# Minibinder variants against the type I-MYXAN CRISPR-associated protein Cas6/Cmx6

The binder covers a surface of bacterial Cas6/Cmx6 made largely of loops, with contributions from helices and a strand. It is an 88-residue minibinder that faces this surface with a β-sheet. All structures and binding changes described here are computed rather than measured.

Target sequence: MRMYSPEWEAIKDFEHIAKFREIQFDLSGFELPQDHGYALFEALARHLPWLRELPEAGVHPVHGAPSGRNANLVINRRVKLVLRLPIERIAEAHALQGRSIDPGAGELLIGAVKEKPLTPFATLYAHFVDLGSIDEAAFIEAARRELEAMDIRAGLIPGKRRDMHTPNGVIGGFSLMLHDISLLQSLTVQERGLGLHRGYGCGIFVPHKSIKEVGGG

Starting binder sequence: DFKEEIEKVIKELLKELGLEEGEYELGLLAYKNEKGAQAVSVNVWDPEGELLYSMIIIKTPDGEIKVRADLDPEDEKKLLKLAKKRVQ

Each step mutates the current lead, the best binder up to that point, and is compared with it.

## S41I/N43I

Binder Ser41, on strand 2, hydrogen-bonds to the backbone of target Pro120, while Asn43 hydrogen-bonds to target Thr119 and touches Pro207. The prediction for S41I/N43I is an improvement, and the variant becomes the current lead.

The binder shifts, with Ile41 against target Ile11 and Leu183, and Ile43 against target Thr119, Phe121 and Pro207. Covering this mostly nonpolar patch probably outweighs the lost hydrogen bonds, although neither mutation can be credited alone.

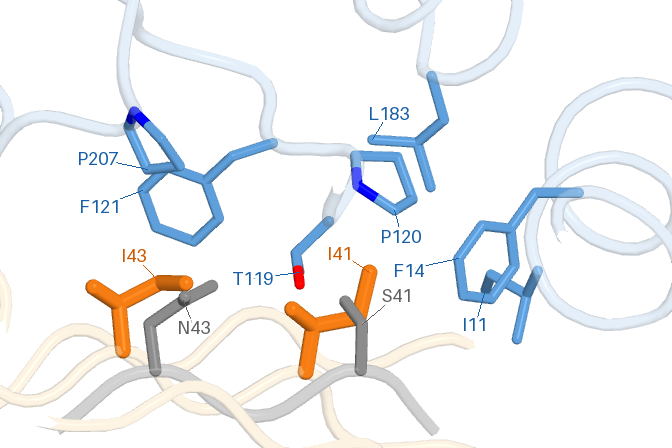
S41I/N43I, with old side chains gray, new ones orange, and target residues including Ile11, Phe121, Leu183 and Pro207 blue. Throughout, dashed lines are the polar contacts of just the one model drawn; the description keeps to bonds found in a majority of the models.

## L51I

Binder Leu51 lies in a loop against target Pro207. Predicted binding with L51I improves, and the mutation is carried forward. Ile51 touches the same proline. Its β-branched shape may fit better, but the contacts do not explain the gain.

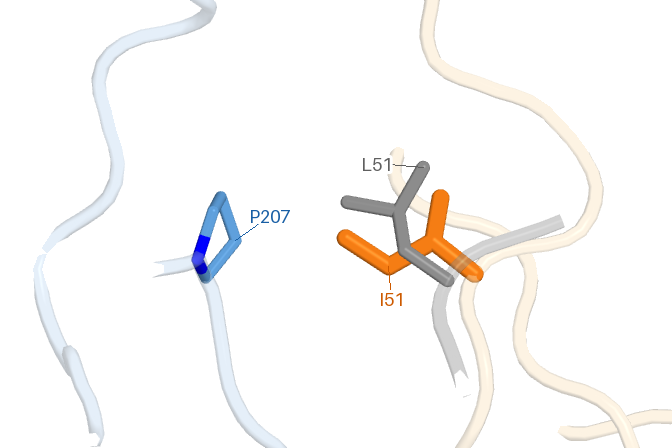
L51I beside target Pro207.

## A39L/R68E

Binder Ala39, on strand 2, has no stable contact, while Arg68, on strand 4, forms a salt bridge with target Glu15. Against the current lead, A39L/R68E is modelled as equivalent and is not kept. In a shifted pose, Leu39 meets target Phe14, and Glu68 meets target Trp8 and Pro117. New packing may offset the lost salt bridge.

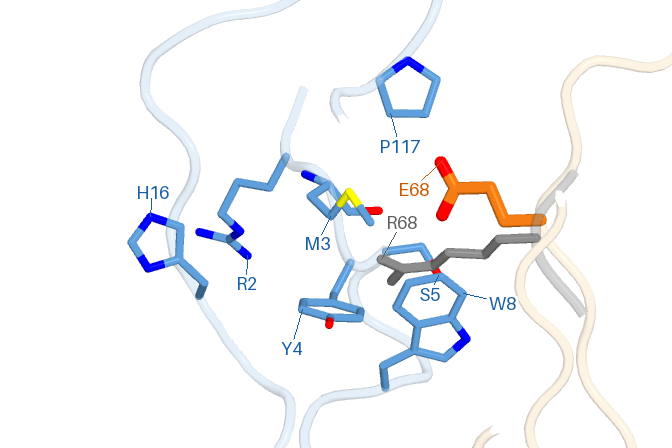
R68E with target residues including Trp8 and Pro117.

## I51L/S54L

Binder Ile51 rests on target Pro207, and Ser54, on strand 3, hydrogen-bonds to target Thr119. I51L/S54L is expected to make a far looser binder and is set aside.

No reliable binding arrangement emerges. Leu51 allowed one earlier, which points to S54L. Leucine cannot replace the hydroxyl's hydrogen bond and probably crowds the threonine.

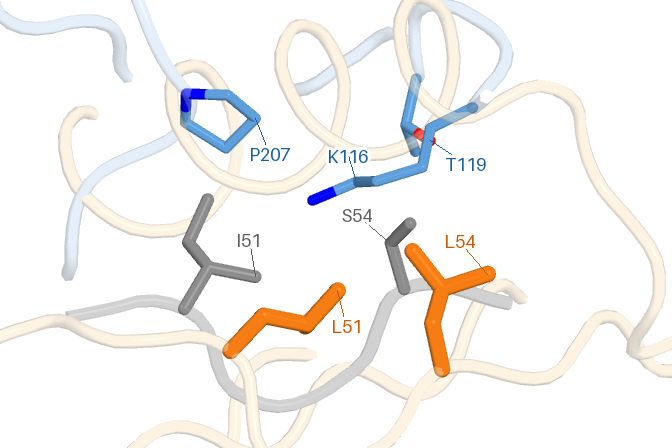
I51L/S54L laid onto the earlier design's pose, with target Lys116, Thr119 and Pro207.

## A37Y

Binder Ala37, on strand 2, makes no lasting contact. Introducing A37Y gives no shift in predicted binding, so alanine stays. The tyrosine only grazes target Trp8, apparently burying too little surface to matter.

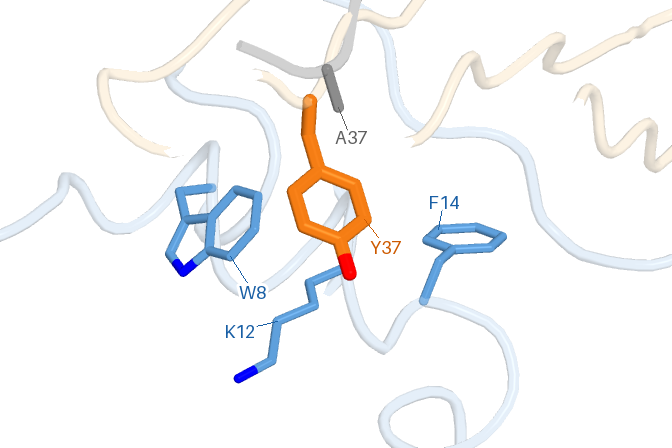
A37Y with target Trp8, Lys12 and Phe14.

## I43F

Binder Ile43 sits against target Thr119, Phe121 and Pro207. The computed result for I43F is a large setback, and isoleucine is retained. Phe43 still touches target Thr119 and Phe121, but loses Pro207 as the binder moves. Hydrophobicity alone seems insufficient here, and the ring is probably too bulky.

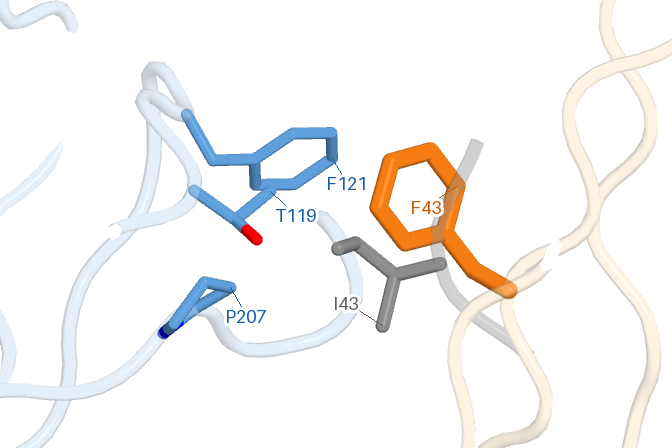
I43F with target Thr119, Phe121 and Pro207.

## E34K

Binder Glu34, on strand 1, brushes target Arg2. Modelled binding with E34K holds, and the current lead is unchanged. Lys34 only just reaches target Glu9, while binder Tyr31 gains contact with target Ser5. Neither charge appears engaged enough to matter.

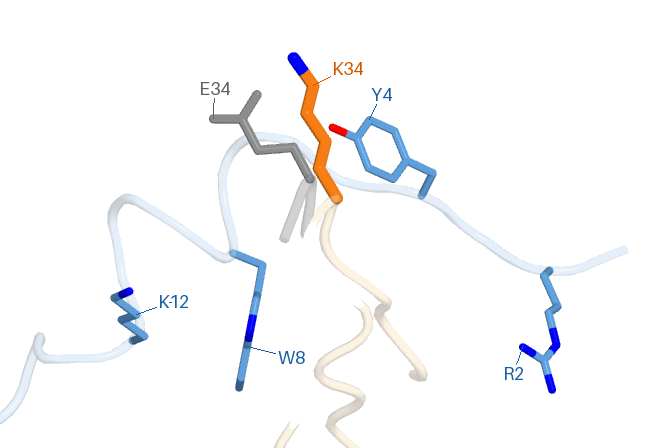
E34K with target Arg2, Tyr4, Trp8 and Lys12.

## Y31L

Binder Tyr31, on strand 1, has no consistent partner in the current lead. Y31L is predicted to be equivalent and is not adopted. Leu31 lies against target Glu7, Trp8, Ile11 and Leu183. Binder Asp70 gains a salt bridge to target Lys114, while binder Arg68 loses its bridge to target Glu15, so the changes may cancel.

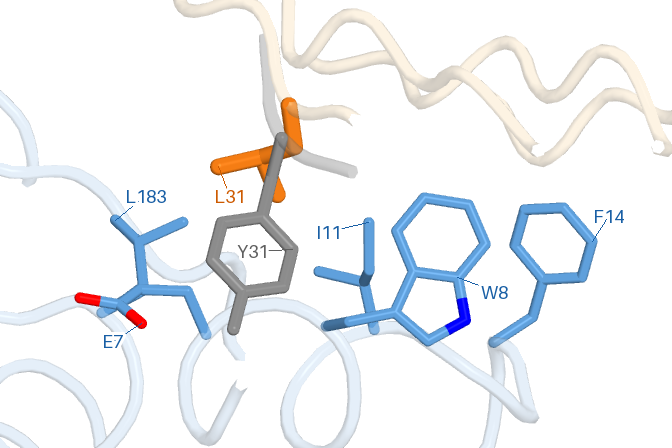
Y31L with target Glu7, Trp8, Ile11, Phe14 and Leu183.

## Y31W/R68N

Binder Tyr31 is again unengaged, and Arg68 pairs with target Glu15. Y31W/R68N is expected to give a looser binder and is dropped.

Trp31 reaches target Phe14 and Leu183, and Asn68 touches target Trp8. The pose shifts, and binder Ser54 loses its hydrogen bond to target Thr119. That loss may contribute, but the effects of the two mutations cannot be separated.

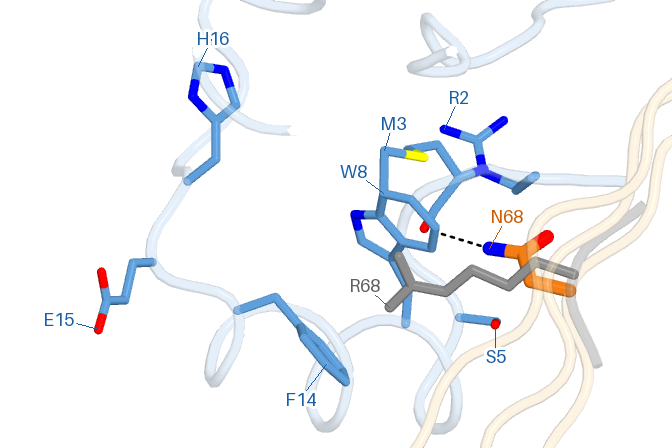
R68N with target residues including Trp8, Phe14 and Glu15.

## R68F

Here binder Arg68, the partner of target Glu15, changes alone. Introducing R68F brings a decline in predicted binding, so arginine stays. Phe68 lies against target Glu7 in an altered pose, plausibly a poor match of nonpolar ring and acid. The missing salt bridge is unlikely to be the whole cause, since A39L/R68E and Y31L lose it without a net penalty.

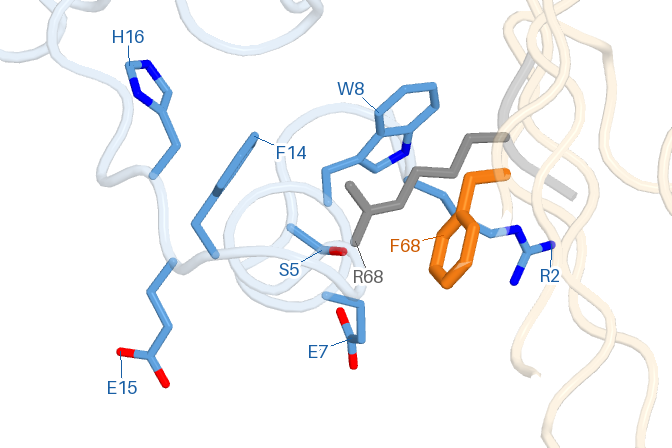
R68F with target residues including Glu7, Trp8 and Glu15.

## E48K/I58V

Neither binder Glu48, in a loop, nor Ile58, on strand 3, touches the target steadily. The prediction for E48K/I58V is a neutral change, and neither is kept. Both replacements also remain unengaged, which probably explains the result, although binder Asp70 gains a salt bridge to target Lys114.

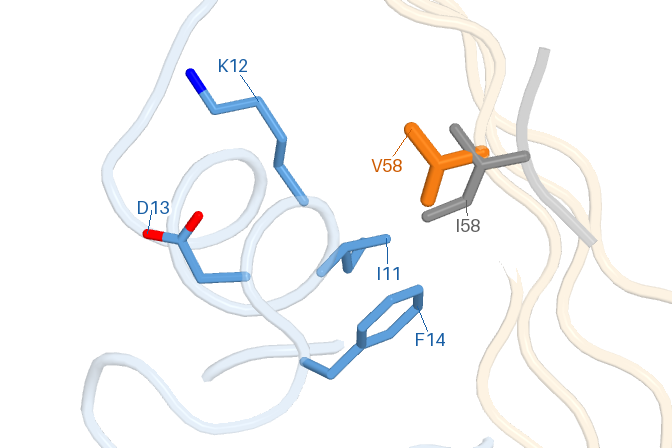
I58V with target Ile11, Lys12, Asp13 and Phe14.

## E50H

Binder Glu50, in a loop, leans on target His63. Computed binding with E50H holds, and glutamate remains. His50 makes the same contact, suggesting that it does not depend on a negative charge.

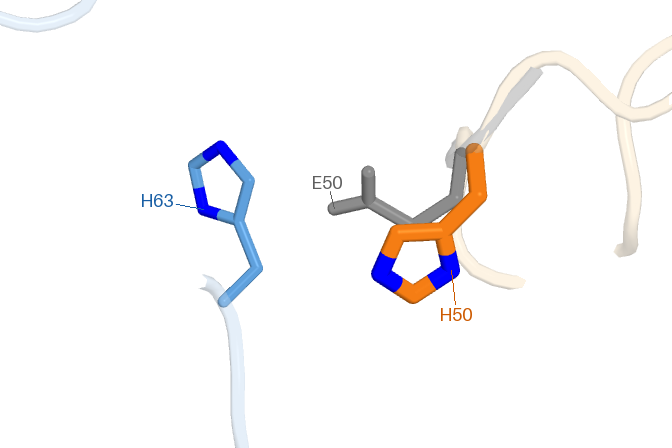
E50H beside target His63.

## A39Q

Binder Ala39 has no regular partner on the target. Against the current lead, A39Q is predicted to bind more weakly and is discarded. Gln39 skims target Ile11 and Leu183. A polar amide may be unwelcome beside these nonpolar residues, whereas leucine is tolerated here, at least alongside R68E.

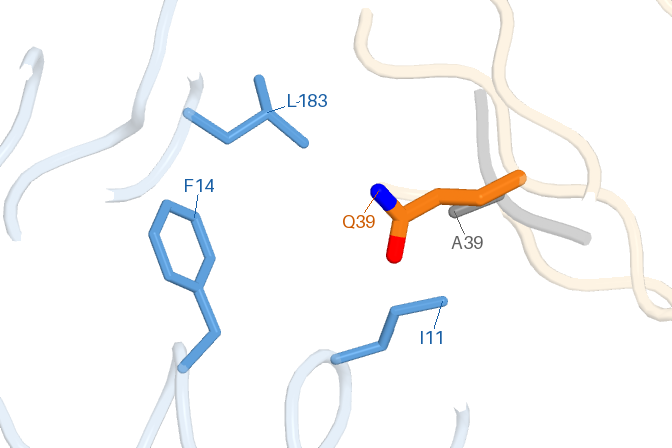
A39Q with target Ile11, Phe14 and Leu183.

## I43E

Binder Ile43 contacts target Thr119, Phe121 and Pro207. I43E is expected to make a far looser binder and is not retained. The variant cannot be placed on the target with confidence. Burying a carboxylate in this patch would probably strip away its water without supplying a compensating charge.

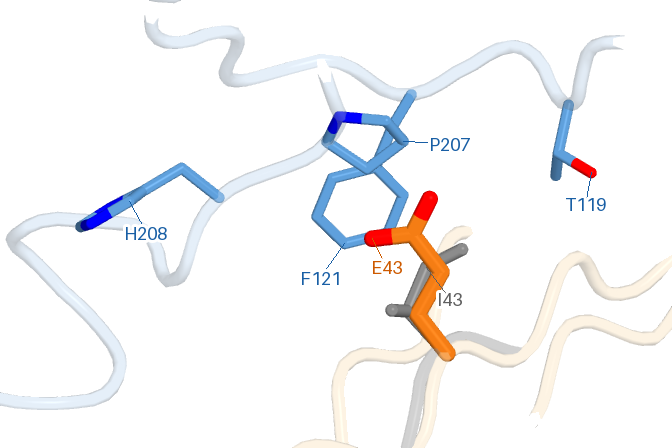
I43E laid onto the earlier design's pose, with target Thr119, Phe121, Pro207 and His208.

## G27W

Binder Gly27, on strand 1, lightly touches target Phe121. Introducing G27W produces a steep decline in predicted binding, so glycine stays. The modelled complex has no dependable arrangement. Glycine likely leaves room for the target's phenyl ring, space that an indole would fill.

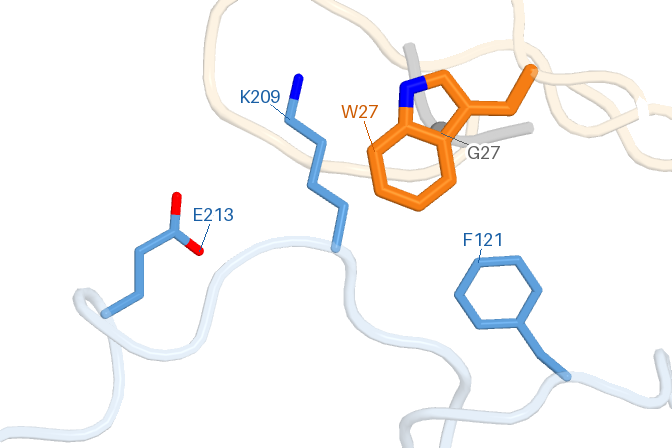
G27W laid onto the earlier design's pose, with target Phe121, Lys209 and Glu213.

## N33Y

Binder Asn33, on strand 1, has no persistent contact in the current lead. The computed result for N33Y is a large improvement, and this variant becomes the current lead.

Tyr33 settles against target Glu7 and Trp8, while binder Glu34 and Pro61 both gain contact with target Tyr4. The aromatic ring probably spans a gap that asparagine cannot, helping to seat the target's N-terminal segment against the binder.

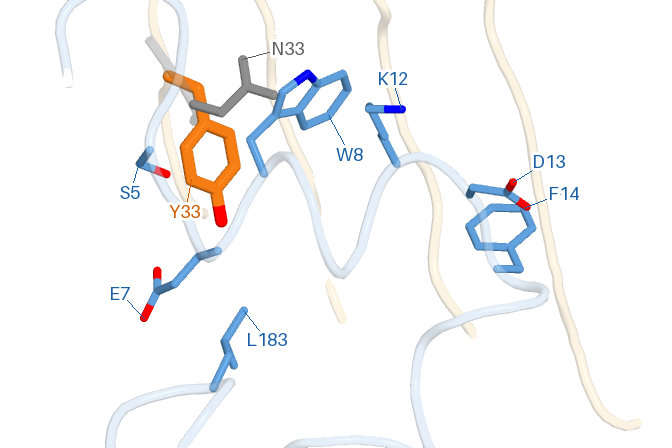
N33Y with target residues including Glu7 and Trp8.

## K66T

Binder Lys66, on strand 4, hydrogen-bonds to the backbone of target Lys12 and lies along target Phe14. Predicted binding with K66T worsens, and lysine is kept.

Thr66 makes no stable contact. Binder Lys35 also loses target Tyr4, and binder Ile56 loses target Phe14. Threonine is probably too short to supply lysine's combination of aliphatic packing and a distant hydrogen bond.

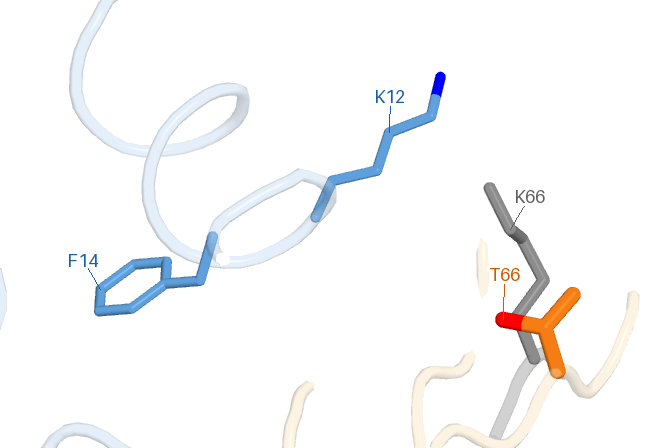
K66T with target Lys12 and Phe14.

## What this target wants from a binder

The best design overall carries N33Y/S41I/N43I/L51I. It is predicted to bind far better than the start, with a confidently modelled interface.

Final binder sequence: DFKEEIEKVIKELLKELGLEEGEYELGLLAYKYEKGAQAVIVIVWDPEGEILYSMIIIKTPDGEIKVRADLDPEDEKKLLKLAKKRVQ

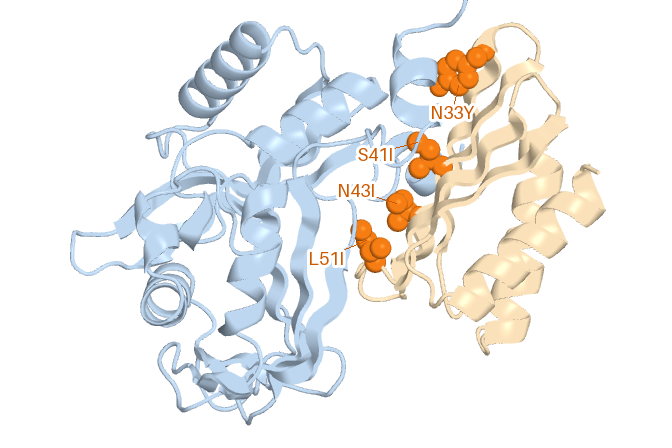
The final complex, with the target pale blue, the binder pale orange, and side chains that differ from the start as orange spheres.

The predictions favor nonpolar coverage of target Phe121, Leu183 and Pro207, supplied by isoleucines at binder positions 41, 43 and 51. Binder Leu29 and Trp45 also cover this patch, and binder Glu25 pairs with target Lys209, although these three are untested. An aromatic tyrosine at binder position 33 is favored against target Glu7 and Trp8.

Around this packing, the predictions favor a small hydrogen-bonding serine at binder position 54 and long, basic side chains at 66 and 68. In the final complex, binder Lys66 reaches the backbone of target Lys12, while binder Arg68 hydrogen-bonds to target Thr119 and the Leu118 backbone.

They disfavor bulk at binder position 27 and probably 54, an aromatic ring or negative charge at 43, glutamine at 39, a short side chain at 66, and phenylalanine at 68. Extra contacts alone, as with Y31L, do not ensure better predicted binding.